User: The target is the Co-chaperone DjlA N-terminal domain-containing protein from a Deltaproteobacteria bacterium.

Target sequence: MNPTKGGDRGEAERVIALMVLAAWADGRVEGSEAFAIQRLVSANPLLAHLRPISAIADETRERLREKGMDACLAEACAALPDRTYRELAFQCCAKVMGADRVFPVEEESVLRKLQGLLGLESGDAERLLVLATR

Starting minibinder: ERFDADDVIDLFEIYDGLNELGEASQDHFSENPGEDGELDGLERTAEAYFAANPTPETRPIRRRVRRIFARIRRRLARRR

Co-folded model of the target and the binder:
């Protein structure tokens, strides 16, 4: 009943890719966002990964150049079958985007797309957002 | 500071290099985060770690990290 292949490590990499995409939403990254990604990945055993973060980020950049933001978000979210990882992705992206304290505009654009793509109901998304901002 | 994609990849390469040194390096950066988003703060924290840990394992990584910082700074300077 757990159809995921590659286990938690594959989904961890997709969550990391989503955090990178969220930070690149407007074409550049604030330093605080890059540092937040590193801290979140280091602190959470569910985000253990086999490839270096730089390799994951470089691949994400190339896909972003090839396909655009919306396609990259959809591809990564479609590769997250585990609900735990889908919720983690949403929470982590919210934390990264809130790292600079200018939250509302960036949050609404990317987080709303993520909620839909991750299949999260409004109540769950609100709960996860509250946890990300605490 | 705002970073372009090349800068971000380089920042992650710095962290990947430091993570190769194990949990002591990761703990050091957790305890000494520096200023949020400041390249100078990250560089200072990294150099403090290398100064405290001058071993054969850290020496080539220190060289690589220094080179990456220089590359980021050159790129930032060109954008002025």
């Amino acid at each position: 009943m757990n159809p995921t292949k590659g286990g938690d490590r594959g989904e961890a990499e997709r969550v990391i890719a989503l955090m990178v995409l969220a930070a690149w939403a407007d074409g550049r990254v604030e330093g605080s966002e890059a540092f937040a990604i590193q801290r979140l990945v280091s602190a959470n055993p569910l985000l253990a990964h086999l490839r270096p973060i730089s390799a994951i980020a470089d691949e994400t950049r190339e896909r972003l150049r090839e396909k655009g933001m919306d396609a990259c978000l959809a591809e990564a979210c479609a590769a997250l079958p585990d609900r735990t990882y889908r919720e983690l992705a949403f929470q982590c992206c919210a934390k990264v985007m809130g790292a600079d304290r200018v939250f509302p505009v960036e949050e609404e654009s990317v987080l709303r797309k993520l909620q839909g793509l991750l299949g999260l109901e409004s109540g769950d998304a609100e709960r996860l957002l509250v946890l990300a901002t605490r | 500071e705002r970073f372009d994609a090349d800068d971000v990849i380089d920042l992650f390469e710095i962290y990947d290099g430091l993570n190769e040194l194990g949990e002591a390096s990761q703990d050091h950066f957790s305890e000494n985060p520096g200023e949020d988003g400041e390249l100078d703060g990250l560089e200072r924290t990294a150099e403090a770690y290398f100064a405290a840990n001058p071993t054969p394992e850290t020496r080539p990584i220190r060289r690589r990290v220094r080179r990456i910082f220089a590359r980021i700074r050159r790129r930032l300077a060109r954008r002025r």

All structures and binding effects here are computational predictions, not experimental measurements.

What happens on changing binder arginine 2 to histidine and glutamate 35 to methionine?

Advisor: The pair is predicted to be neutral. Loop position 2 trades a salt bridge with target Glu30 for a graze of target Val29, and position 35 loses a faint contact with target Phe35. The starting design remains the incumbent, the best so far, on which each step builds.

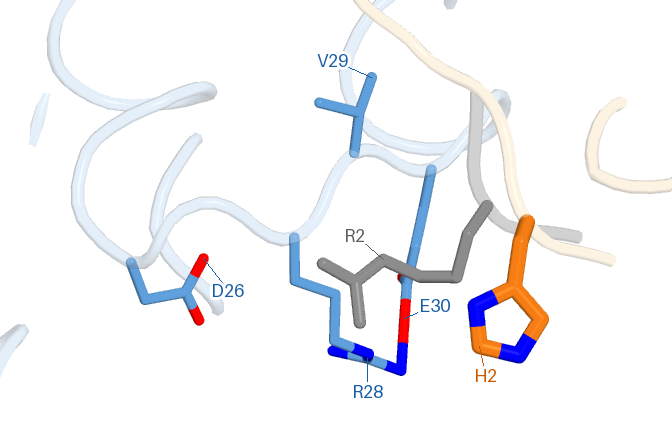
Arginine 2 to histidine near target Val29 and Glu30, with the old side chain gray, the new orange and target residues blue. These views use one predicted model apiece and draw its polar contacts as dashes; the text counts only contacts that most of the models share.

User: What about glutamate 1 to glutamine?

Advisor: The modelled interface improves, making this the incumbent. Binder Glu1 only brushes target Val29 and Glu30, whereas Gln1 forms a backbone-to-backbone hydrogen bond with target Gly31. Removing a negative charge near Glu30 may let the loop settle closer.

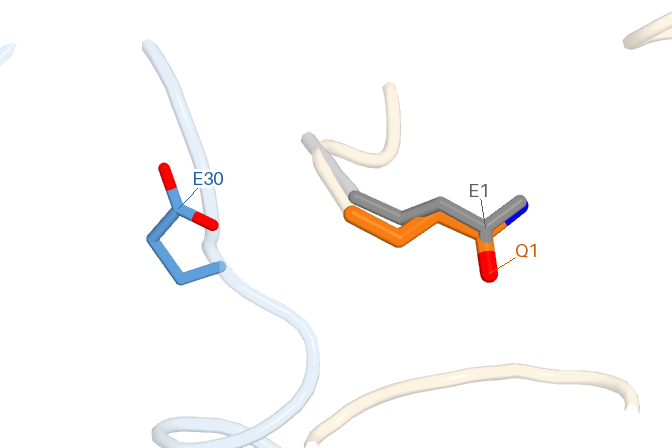
Glutamate 1 to glutamine beside target Glu30.

User: Phenylalanine 3 to tyrosine, with tyrosine 15 to arginine?

Advisor: Together they are predicted to be severely damaging. In the incumbent, Phe3 lies against target Gly31 and Tyr15 against target Phe35 and Gln38. The variant cannot be placed reliably, and neither edit can be singled out.

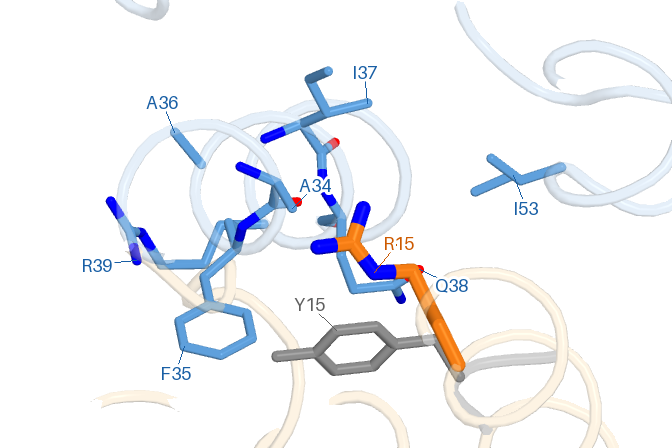
Tyrosine 15 to arginine, overlaid on the incumbent's pose near target Phe35 and Gln38.

User: Glutamate 13 to arginine, with glutamate 20 to alanine?

Advisor: These first-helix edits are predicted to be tolerated, without displacing the incumbent. Either residue at position 13 rests on target Ser54, and position 20 has no lasting contact. Binder Phe12 loses touch with target Ala34.

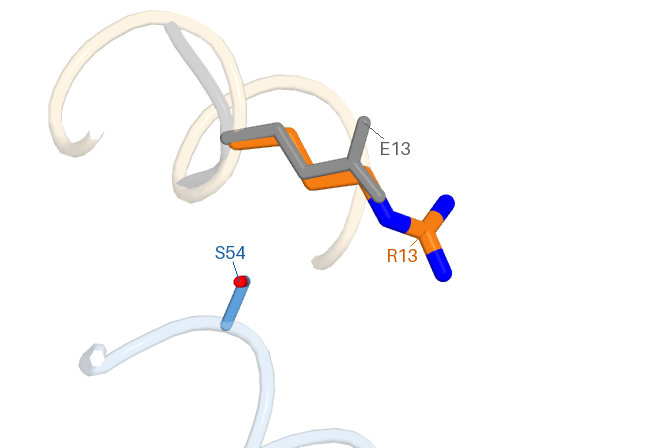
Glutamate 13 to arginine beside target Ser54.

User: Alanine 5 to isoleucine, with glycine 37 to histidine?

Advisor: The predicted effect is neutral, so neither is kept. Binder Ile5 meets target Trp24 and Arg61, as alanine does. In the binder's loop, His37 gains packing against target Ser32 and Phe35, without evident benefit.

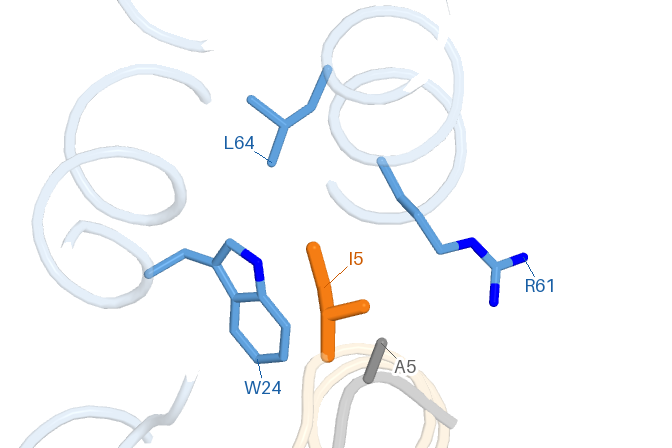
Alanine 5 to isoleucine near target Trp24, Arg61 and Leu64.

User: Serine 25 to alanine, with glycine 37 to asparagine?

Advisor: This step is expected to hurt badly, leaving no dependable binding arrangement. Binder Ser25, in the second helix, has no stable target contact, and Gly37 only skims target Gly31 and Ser32, so the contacts do not explain the loss.

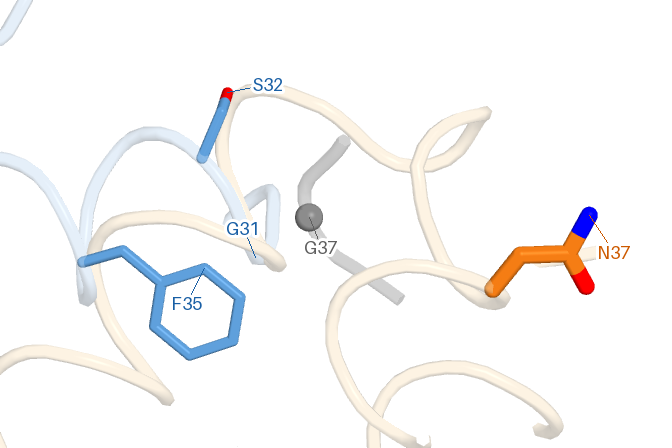
Glycine 37 to asparagine, overlaid on the incumbent's pose near target Gly31, Ser32 and Phe35.

User: Valine 8 to serine?

Advisor: It is predicted to be strongly deleterious. Binder Val8, on the first helix, sits against target Val29; with serine, the binder's placement becomes uncertain. This incumbent may depend on that nonpolar contact.

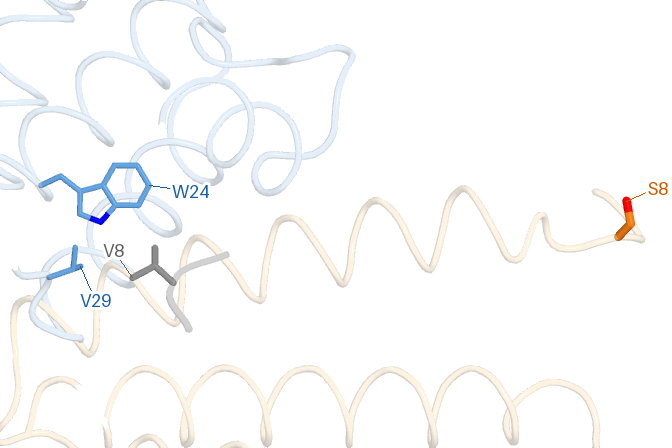
Valine 8 to serine, overlaid on the incumbent's pose near target Trp24 and Val29.

User: Glutamine 1 to isoleucine, with aspartate 16 to asparagine?

Advisor: The modelled interface deteriorates sharply. Binder Asp16 hydrogen-bonds to the backbone of target Ile53 and Ser54, and to that serine's side chain; Asn16 retains only packing against target Pro52. Binder Ile1 also loses the bond to target Gly31, so either edit could contribute.

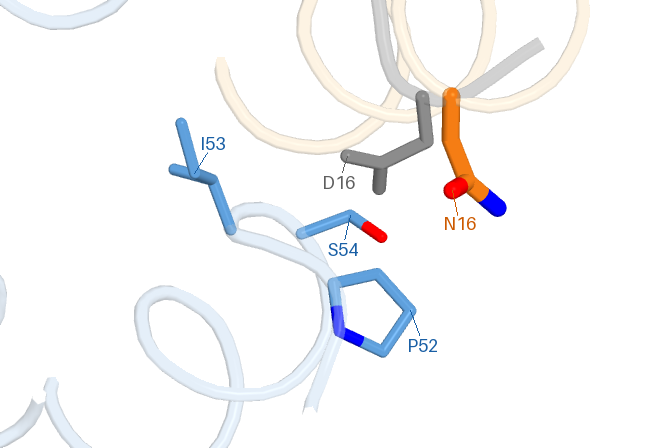
Aspartate 16 to asparagine near target Pro52, Ile53 and Ser54.

User: Tyrosine 15 to isoleucine?

Advisor: The variant is inferior by the score. Both side chains reach target Phe35 and Gln38, but a flat aromatic ring probably covers that surface better than a shorter, branched chain.

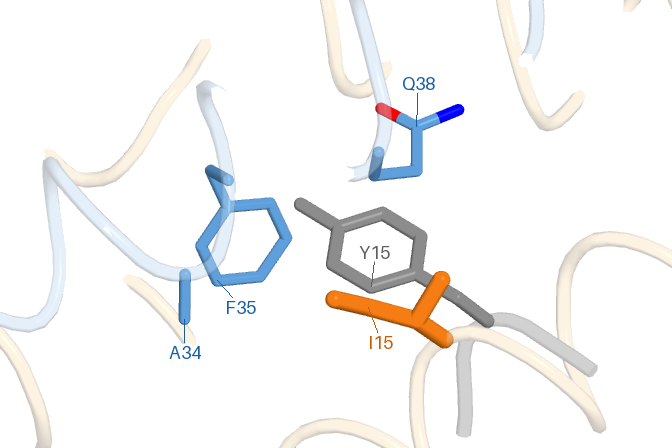
Tyrosine 15 to isoleucine near target Ala34, Phe35 and Gln38.

User: Glutamine 1 to serine?

Advisor: This is expected to hurt. The backbone bond to target Gly31 disappears, and binder Arg2 loses contact with target Arg28. Simply being uncharged seems insufficient at position 1.

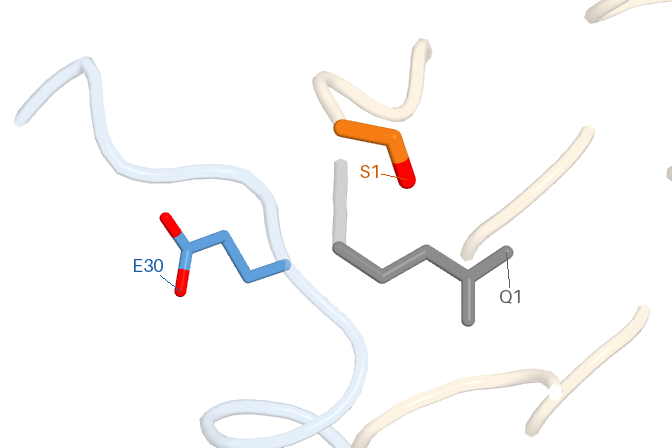
Glutamine 1 to serine beside target Glu30.

User: Glutamate 13 to arginine, with proline 33 to methionine?

Advisor: The pair is predicted to be advantageous, and both enter the incumbent. Binder Arg13 still rests on target Ser54, while loop residue Met33 reaches target Phe35, where proline has no lasting contact. Flexible, nonpolar methionine suits an aromatic neighbour, and the earlier Arg13 pairing is neutral, but no variant isolates Met33.

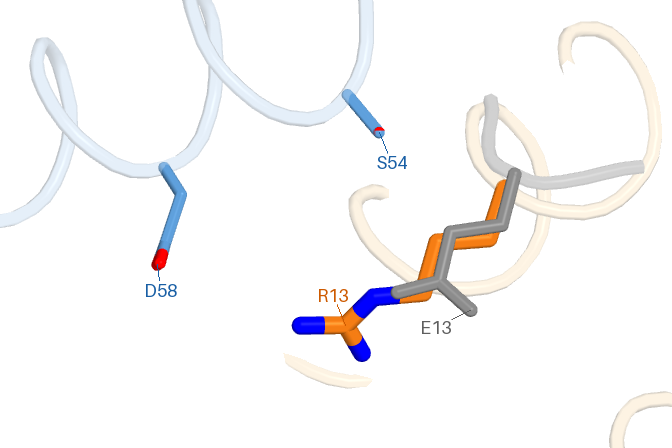
Glutamate 13 to arginine near target Ser54 and Asp58.

User: Arginine 13 to histidine?

Advisor: It is predicted to be highly damaging. Contact with target Ser54 survives, but binder Gln1 loses its bonds to target Glu30 and Gly31. Shorter and mostly uncharged, histidine may complement nearby target Asp58 less well, though that does not explain the distant losses.

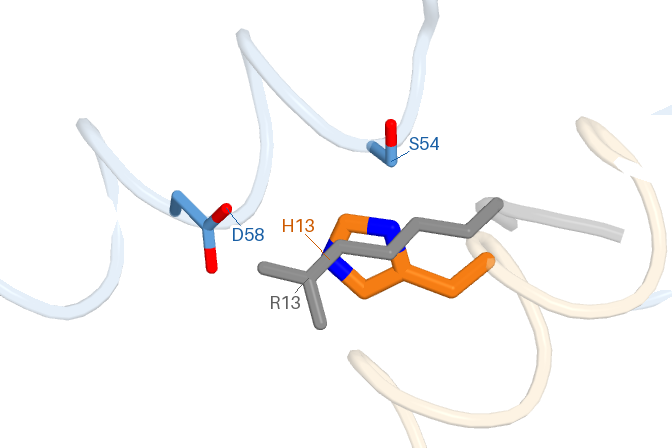
Arginine 13 to histidine near target Ser54 and Asp58.

User: Glutamine 1 to arginine?

Advisor: The modelled interface deteriorates. Despite its opposite charge, binder Arg1 merely grazes target Glu30, giving up the backbone hydrogen bonds to that residue and target Gly31.

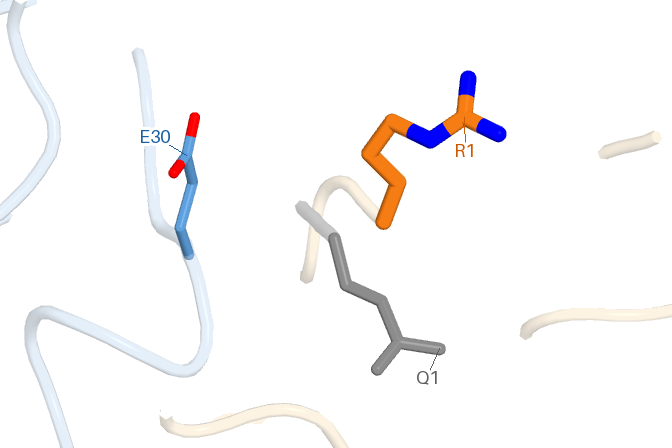
Glutamine 1 to arginine beside target Glu30.

User: Phenylalanine 3 to leucine, with aspartate 16 to leucine?

Advisor: This is far inferior by the score, with no trustworthy placement. Leucine cannot reproduce the side-chain hydrogen bonds of binder Asp16, and replacing Phe3 may disturb its backbone pairing with target Val29. Their effects cannot be separated.

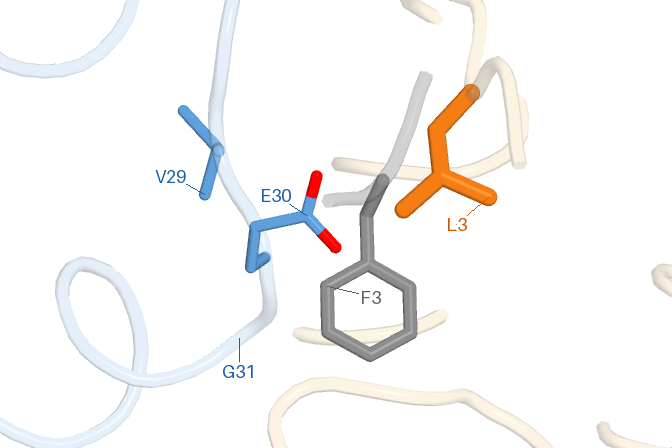
Phenylalanine 3 to leucine, overlaid on the incumbent's pose near target Val29, Glu30 and Gly31.

User: Aspartate 16 to valine?

Advisor: It is expected to hurt greatly. Valine keeps contact with target Pro52 but loses the hydrogen bonds to target Ile53 and Ser54; binder Met33 also leaves target Phe35. Ile53 and Ser54 begin a target helix, whose exposed backbone amides probably favor a carboxylate.

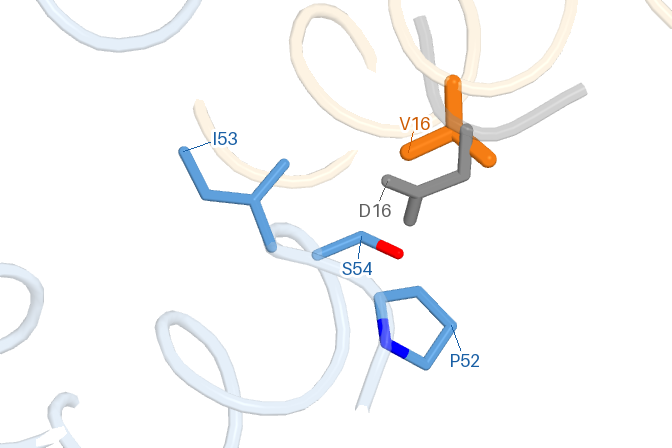
Aspartate 16 to valine near target Pro52, Ile53 and Ser54.

User: Alanine 5 to isoleucine, with valine 8 to serine?

Advisor: The combination is predicted to be beneficial and becomes the incumbent. Binder Ser8 replaces packing against target Trp24 with a hydrogen bond and still touches target Val29. Binder Ile5 keeps alanine's partners, target Trp24 and Arg61. Elsewhere, binder Arg13 gains a salt bridge with target Asp58, and binder Phe12 reaches target Val20.

Ser8 alone is strongly unfavorable in an earlier incumbent. Bulkier Ile5 may replace the lost nonpolar surface, but the binder now also carries Arg13 and Met33, so the cause is uncertain.

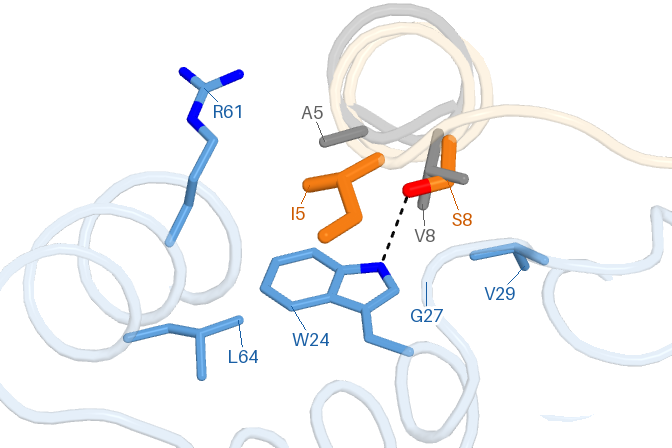
Alanine 5 to isoleucine and valine 8 to serine near target Trp24, Val29 and Arg61.

User: Isoleucine 9 to tyrosine, with glycine 37 to aspartate?

Advisor: The modelled interface deteriorates substantially. Binder Tyr9 loses isoleucine's contacts with target Trp24 and Ala57. Binder Asp37 bonds to the backbone of target Ser32 but brings negative charge near target Glu30. The salt bridge to target Asp58 also goes. Poor fit, repulsion or both could be responsible.

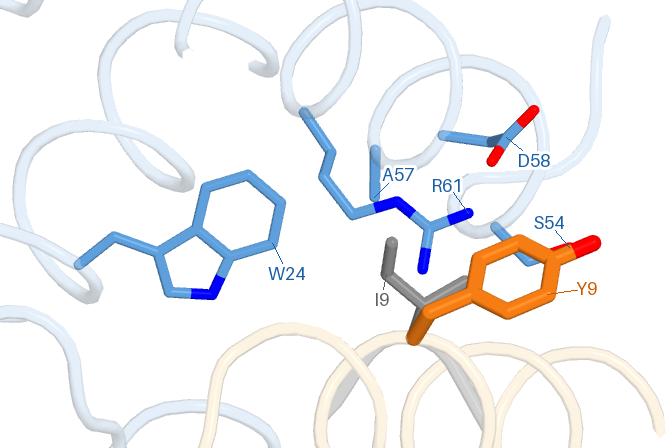
Isoleucine 9 to tyrosine near target Trp24, Ala57, Asp58 and Arg61.

User: Leucine 76 to methionine?

Advisor: It is predicted to be neutral, and the incumbent stays. Neither residue engages the target steadily from the fourth helix, though binder Asn19 loses a hydrogen bond to target Gln38.

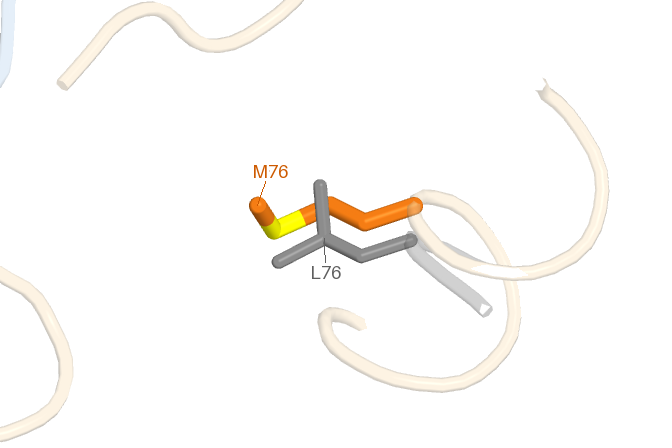
Leucine 76 to methionine, with no target residue close enough to draw.

User: Aspartate 6 to tryptophan?

Advisor: This is predicted to be deleterious. Tryptophan lies against target Arg61 but forfeits aspartate's salt bridge with it, and the links to target Gly31 and from binder Arg13 to target Asp58 also break. New contacts with target Ala34 and Gln38 apparently do not compensate.

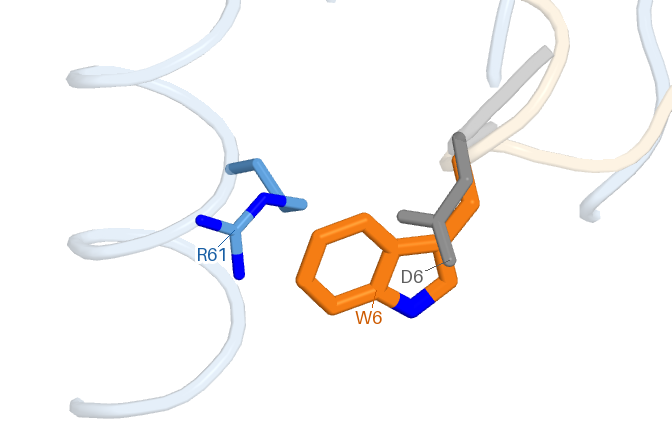
Aspartate 6 to tryptophan beside target Arg61.

User: Which design is best overall?

Advisor: The incumbent, far superior to the start by the score and with a confidently predicted interface. It carries glutamate 1 to glutamine, alanine 5 to isoleucine, valine 8 to serine, glutamate 13 to arginine and proline 33 to methionine.

Final sequence: QRFDIDDSIDLFRIYDGLNELGEASQDHFSENMGEDGELDGLERTAEAYFAANPTPETRPIRRRVRRIFARIRRRLARRR

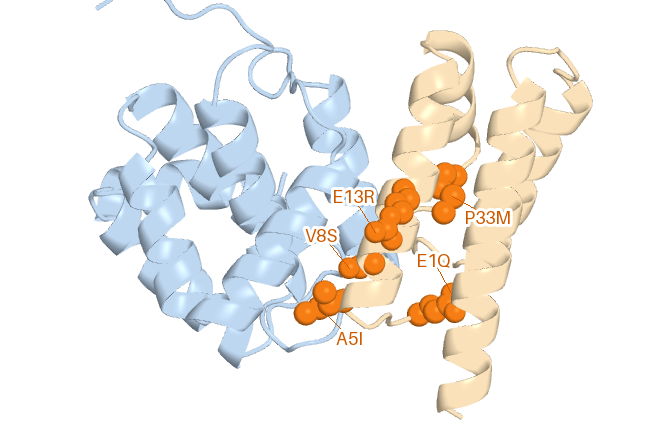
The whole final complex, with the target pale blue, the binder pale orange and side chains that differ from the start as orange spheres.

User: What does this target want from a binder?

Advisor: The predictions favor a first helix with a nonpolar centre and well-placed charges. Binder Ile5 and Ile9 cover target Trp24 and Arg61, while Phe12, never edited, nestles among target Val20, Ile37 and Ile53. Around them, the binder does best with Asp16 capping the target helix at Ile53 and Ser54, Asp6 facing target Arg61, Arg13 facing target Asp58, and aromatic Tyr15 against target Phe35.

In the binder's loops, they favor Gln1, whose backbone pairs with target Gly31, and possibly Met33 beside target Phe35. Binder Ser8 is favored only alongside the other retained edits. They argue against removing either aspartate, putting histidine at 13 or isoleucine at 15, and replacing Gln1. Less certainly, since the evidence comes from paired edits, they also discourage changing Phe3 or enlarging Ile9.